# Side-chain replacements in a minibinder against a cyanobacterial transporter protein

The target is a peptide ABC transporter substrate-binding protein from Cyanobacteriota, possibly a single domain of it.

Target sequence: MAQEFVSVSTDAPLPSVASQMQPPAPPNRECLKHILIGSPQVVRSTIHNLHVRGYAEVTAWSPLQPTTNPGEVMSVLLRYVVRE

Starting binder: SNYMRDPKILKKRIYALGERVIANPKVSEAKKRNARFIIRDAKEMEDSPFNVGFFIEYVSYLEKVLAAA

This is the structural model for those sequences.
């Protein structure tokens, strides 16, 4: 299960190949899209805090871009997480 | 190089690249609006090591816009 953090009754079985004697399959990765929306100051502060905590580099986030709401910006981070 | 992580140097590069984007007739209006925001935001941001990563991202974005034009 991916960093499967969804507690859903209907669990998808893993890619069901559990052969330990064969070369491992390519990593089963899923994309986690993070979207930060807020004032430039708050978005930058959040990105910096996540960097300090070791979660992501500052430069892994997209450049801040204005949204349609005045004073509001957006930034996106894509992380690929391995499911087990 | 390491001197390319100096906030003052990065800001000067952002301004120069941003003005080139705005002046380039092959660049879309949406990307020109982003360049104008980037110039304004960079002017308001502190010359702090904490902001270097954001300045680097702005330089990278503007370079990509010009390269694709």
């Amino acid at each position: 299960m991916a960093q499967e953090f969804v507690s859903v009754s209907t669990d998808a079985p893993l890619p069901s190949v559990a052969s330990q004697m064969q070369p491992p399959a390519p990593p089963n990765r899923e994309c986690l899209k993070h979207i930060l929306i807020g004032s430039p100051q708050v978005v930058r502060s959040t990105i910096h805090n996540l960097h300090v905590r070791g979660y992501a580099e500052v430069t892994a986030w997209s450049p801040l871009q204005p949204t349609t709401n005045p004073g509001e910006v957006m930034s996106v981070l894509l992380r690929y997480v391995v499911r087990e | 190089s390491n001197y390319m992580r100096d906030p003052k140097i990065l800001k000067k590069r952002i301004y120069a690249l941003g003005e080139r984007v705005i002046a380039n007739p092959k660049v879309s209006e949406a990307k020109k609006r982003n360049a104008r925001f980037i110039i304004r935001d960079a002017k308001e941001m502190e010359d702090s090591p904490f902001n270097v990563g954001f300045f680097i991202e702005y330089v990278s974005y503007l370079e990509k816009v010009l390269a694709a034009a």

All structures and outcomes here are computed predictions, not measurements.

## The binder loop beside target R44

Round 1. If the binder takes on M45W, its engagement with the target will likely be severely impaired. M45 sits in a loop and rests against target R44, while the tryptophan variant cannot be placed reliably. A rigid double ring may not fit where flexible methionine does.

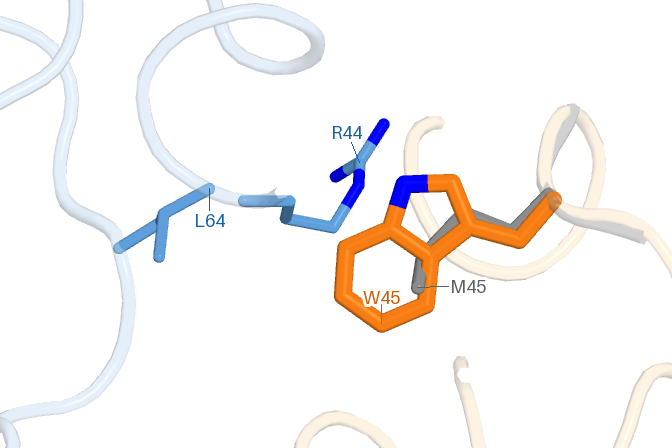
M45W overlaid on the earlier pose near target R44 and L64, with the old side chain gray, the new one orange and target residues blue. Each close-up shows one of several predicted models, with close polar atoms joined by dashes; the discussion ignores those that don't recur across predictions.

Round 2 is M45Y, and its predicted effect is strongly unfavorable for binding. Giving up the methionine against target R44 again leaves no dependable pose. A smaller aromatic thus fares badly too, suggesting that this spot needs a slender chain. M45 stays.

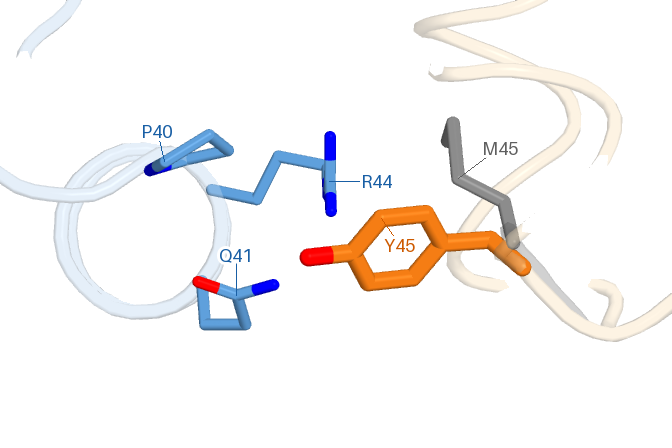
M45Y overlaid on the earlier pose near target P40, Q41 and R44.

## The phenylalanines on helices 2 and 3

Round 3 looks at F54I, and the predicted call is much weaker binding. F54, on binder helix 3, lies against target R44, I47 and V58. With isoleucine, the docking becomes uncertain. The side chain is still hydrophobic, but it is shorter and branched, and probably cannot cover the same surface.

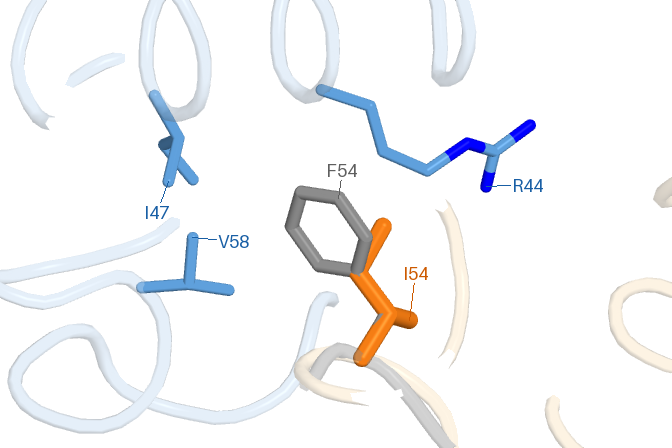
F54I overlaid on the earlier pose near target R44, I47 and V58.

Round 4. Following F37I, the modelled complex is far less stable. From binder helix 2, F37 covers a nonpolar patch formed by target L64, P66 and V73. The variant has no trustworthy pose, so hydrophobicity alone seems insufficient here as well. The starting design remains the running best.

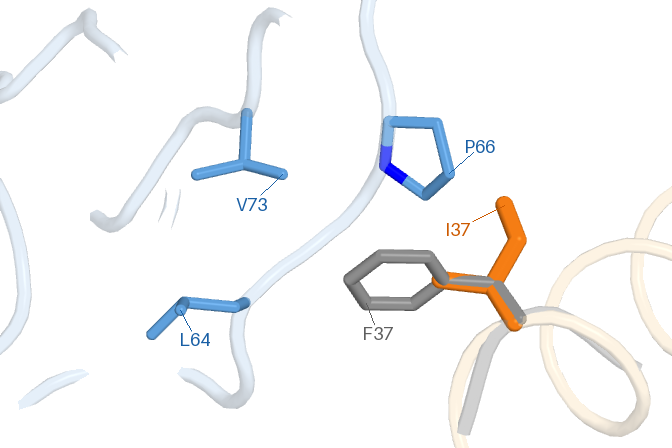
F37I overlaid on the earlier pose near target L64, P66 and V73.

## The binder's C-terminal end and the target's L64 loop

Round 5. If the binder takes on A67K, its engagement will likely be preserved. Neither residue makes lasting target contact from this end of helix 3. Binder E57 picks up a contact with target P63, without evident benefit, and the replacement is not kept.

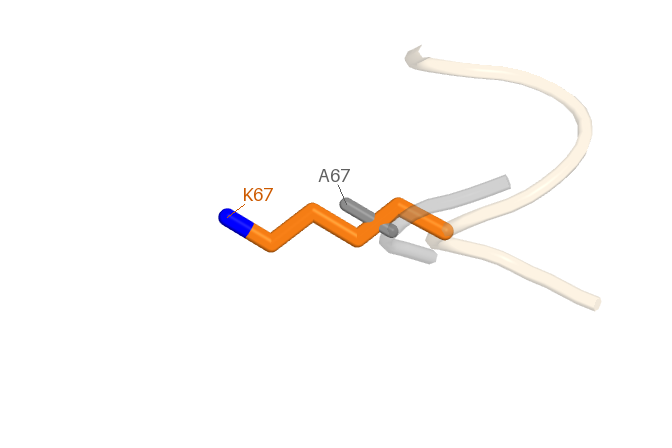
A67K, with no target residue near enough to draw.

Round 6 is N34Q, and its predicted effect is favorable for binding. On helix 2, N34 only grazes target Q65 and P66. Glutamine hydrogen-bonds to the backbone of target L64 and settles against Q65. Its extra methylene plausibly brings the amide within reach of that backbone. This variant becomes the running best.

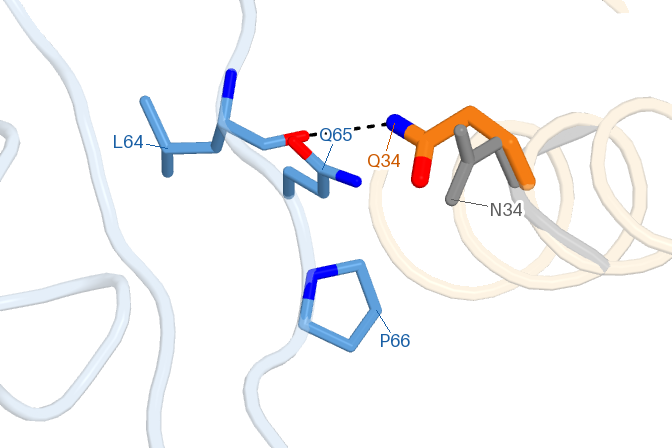
N34Q beside target L64, Q65 and P66.

Round 7 looks at F37Y with Y61F, and the predicted call is sharply reduced binding. Beforehand, F37 sits on target L64, P66 and V73, while Y61 on helix 3 just brushes target P63. Afterwards, no convincing pose emerges. A hydroxyl forced onto the nonpolar patch could be responsible, but the two replacements are not tested separately. Both are dropped.

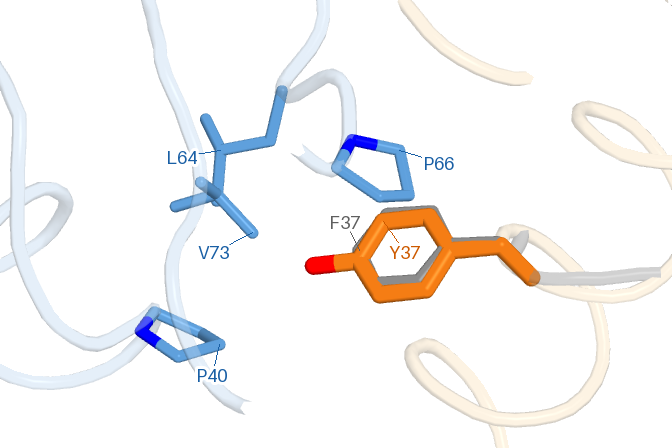
F37Y overlaid on the earlier pose near target P40, L64, P66 and V73.

## Helix 2 and the loop that follows it

Round 8. Following Q34V and N51E, the modelled complex is less stable. Valine touches target P66, but its side chain cannot make glutamine's hydrogen bond to the L64 backbone. In the binder loop, position 51 only skims target R44, before and after. Binder F54 and Y58 gain contact with target L64, and E57 with target P63, yet this does not compensate. The lost hydrogen bond is a reasonable suspect, though N51E may contribute. Neither is kept.

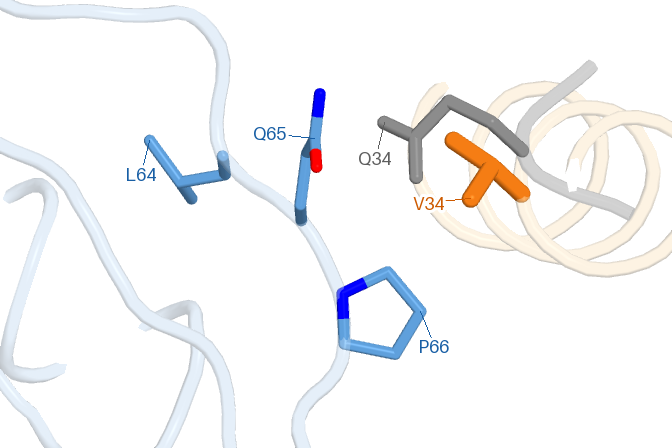
Q34V beside target L64, Q65 and P66.

Round 9. If the binder takes on K31N and N51D, its engagement will likely be enhanced. Position 31, on helix 2, has no persistent target contact in either form. Position 51 trades its faint touch on target R44 for a hydrogen bond to target H48. The pose shifts, and binder F54 now also reaches target H48 and L64. A short carboxylate is a sensible partner for histidine, although the gain cannot be assigned to N51D alone. Both replacements join the running best.

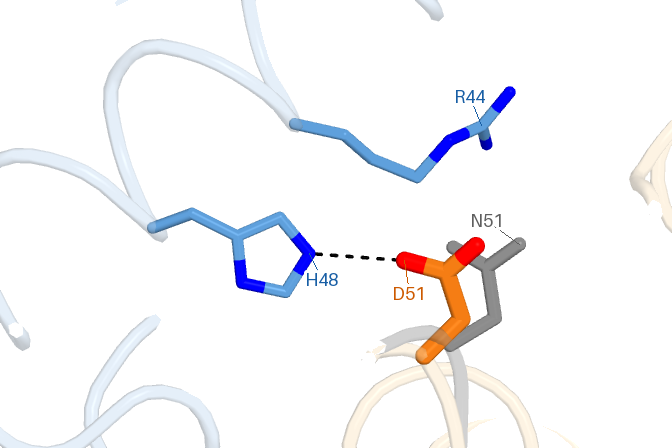
N51D near target R44 and H48, with the old binder overlaid on the new pose.

Round 10 pairs F37M with D41M, and the predicted effect is strongly unfavorable for binding. Helix 2 gives up both the ring on target L64, P66 and V73 and the salt bridge from D41 to target R44. The variant cannot be positioned with confidence. Methionine supplies neither a flat face nor a charge, so either loss could matter. The running best stands.

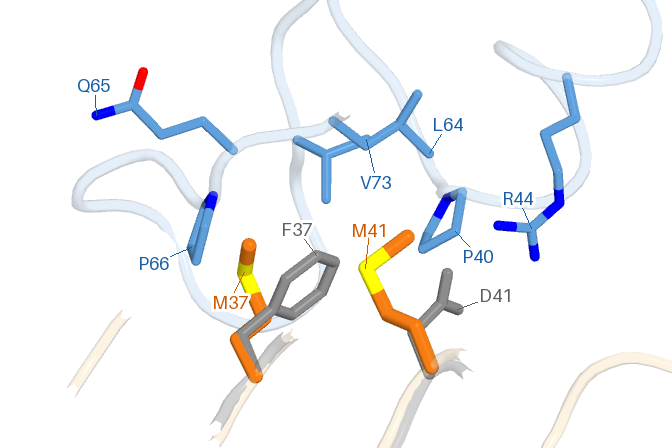
F37M and D41M overlaid on the earlier pose near target R44, L64, P66 and V73.

## Helix 3 across the target surface

Round 11 looks at F54I on the current background, and the predicted call is much weaker binding. F54 by now touches target R44, I47, H48, V58 and L64, and isoleucine again yields no reliable pose. The hydrogen bonds added elsewhere apparently cannot stand in for the ring, which stays.

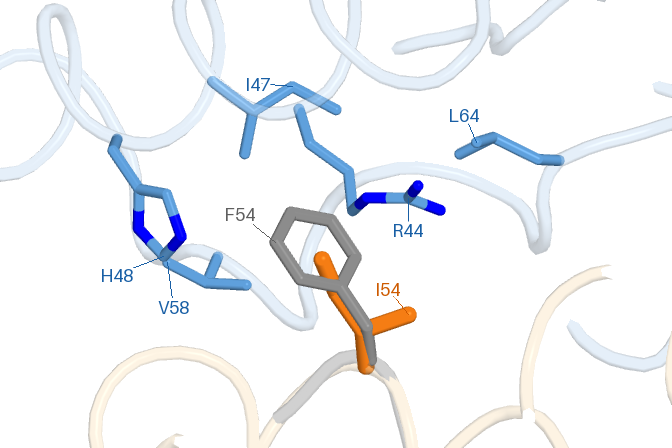
F54I overlaid on the earlier pose near target R44, I47, H48, V58 and L64.

Round 12. Following E57N, the modelled complex is far more stable. Glutamate simply leans on target T59. Asparagine keeps that contact, adds target P63, and hydrogen-bonds to the backbone of target V58 and W61. Binder I56 also comes against target T59, and binder Y58 against target L64.

An amide can both donate and accept hydrogen bonds, whereas a carboxylate only accepts. That probably suits this stretch of backbone, and the shorter side chain may let the helix sit closer. E57N is carried into the running best.

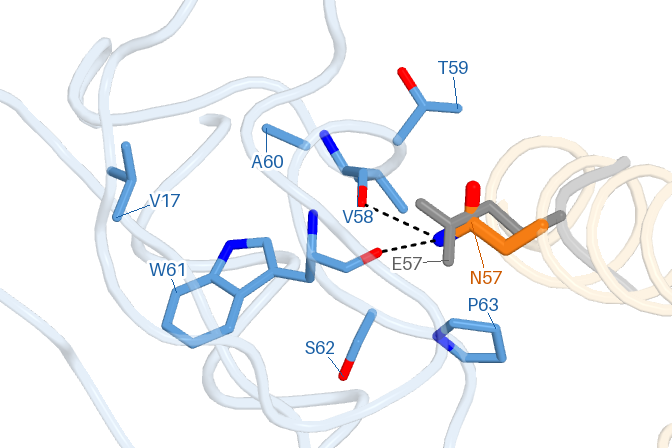
E57N beside target V58, T59, W61 and P63.

Round 13. If the binder takes on F54D, its engagement will likely be severely impaired. Aspartate still touches target R44 and H48, and even hydrogen-bonds to H48, but it loses the nonpolar contacts with target I47, V58 and L64. The bonds to H48 from binder D51 and the F50 backbone also disappear. The new polar contact seems a poor exchange for all this, and F54 is retained.

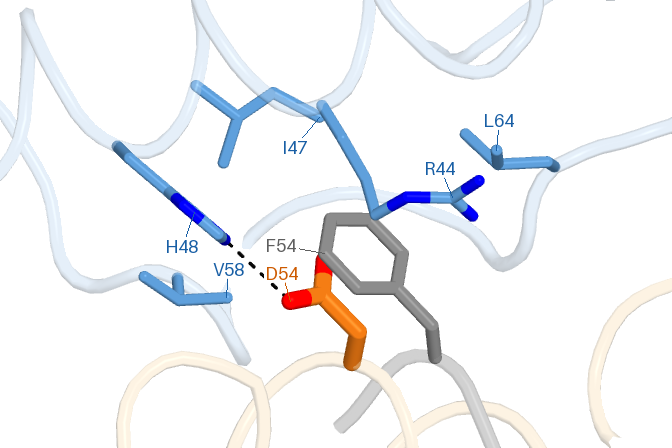
F54D beside target R44, I47, H48, V58 and L64.

Round 14 combines N57E with Y58I, and the predicted effect is strongly unfavorable for binding. It removes the amide bonded to the backbone of target V58 and W61, along with the ring lying on target P63 and L64. No dependable pose remains. Undoing round 12 could explain a large loss by itself, so this says little about Y58I. Neither is adopted.

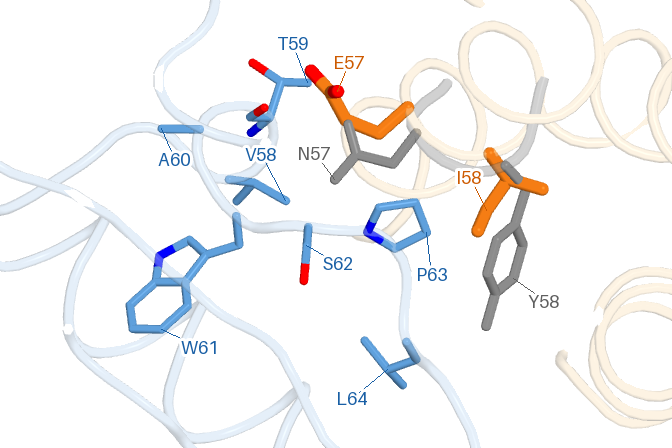
N57E and Y58I overlaid on the earlier pose along target V58 through L64.

Round 15 looks at I56N, and the predicted call is essentially unchanged binding. Isoleucine rests on target T59, while asparagine holds no steady contact. That bit of packing appears dispensable, but with nothing gained, the running best keeps I56.

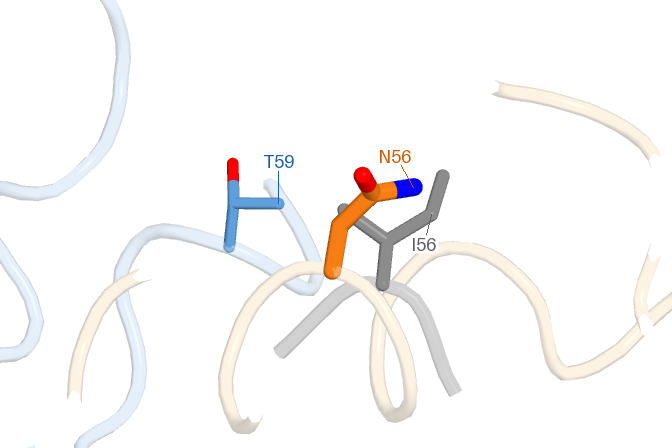
I56N beside target T59.

## The loop near target H48, and helix 1

Round 16. Following F50E, the modelled complex is about equally stable. This binder loop residue hydrogen-bonds to target H48 through its own backbone. Glutamate preserves that bond and also lies against H48. A backbone interaction may explain why such different side chains are tolerated. F50 stays.

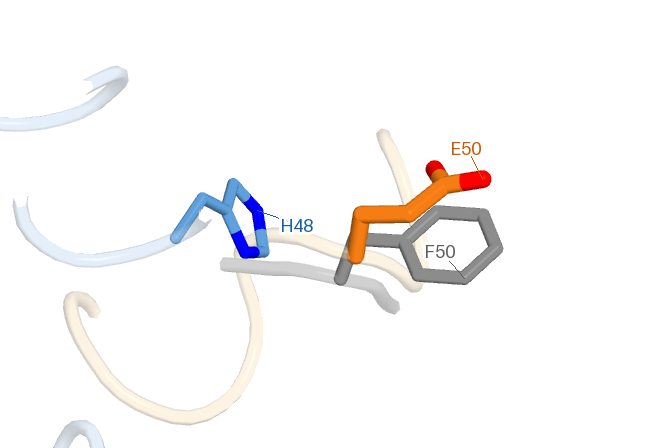
F50E beside target H48.

Round 17. If the binder takes on A16S, its engagement will likely be preserved. Neither alanine nor serine makes sustained target contact from helix 1. The pose shifts, for reasons the contacts do not explain, and the replacement is not kept.

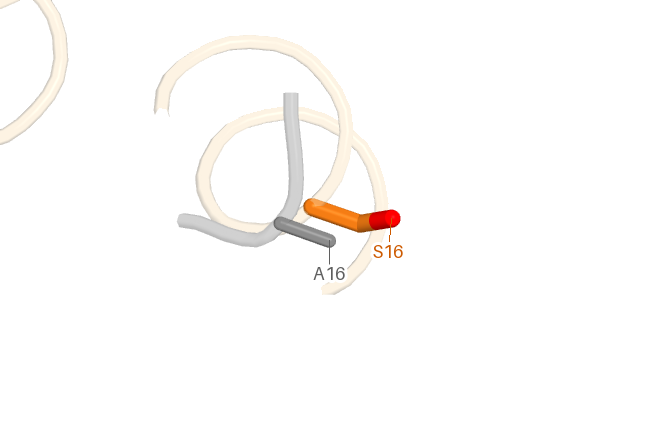
A16S, with no target residue near enough to draw.

## The interface as a whole

The best design overall is the round 12 variant, carrying K31N, N34Q, N51D and E57N. It ranks far above the start, and its interface is predicted with confidence.

Final binder: SNYMRDPKILKKRIYALGERVIANPKVSEANKRQARFIIRDAKEMEDSPFDVGFFINYVSYLEKVLAAA

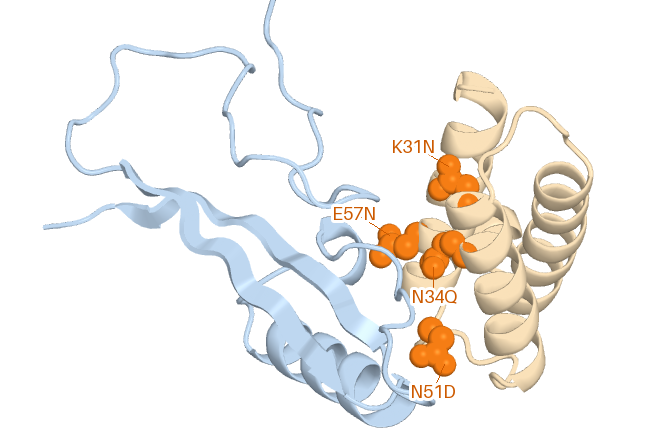
The final complex, with the target pale blue, the binder pale orange and side chains that differ from the start as orange spheres.

The predictions favor phenylalanine at binder position 37, over target L64, P66 and V73, and at position 54, over the surface around target I47 and V58. Target R44 is met by flexible M45 and by a salt bridge from D41, while binder Y58 covers target P63 and L64. The separate contributions of D41 and Y58 are untested.

Around that packing, the predictions favor polar groups of suitable length: glutamine at 34 and especially asparagine at 57 to bond with the target backbone, and probably aspartate at 51 for target H48. Binder positions 16, 50, 56 and 67 tolerate the replacements tried. The predictions argue against tryptophan or tyrosine at 45, isoleucine at 37 or 54, aspartate at 54 and glutamate at 57.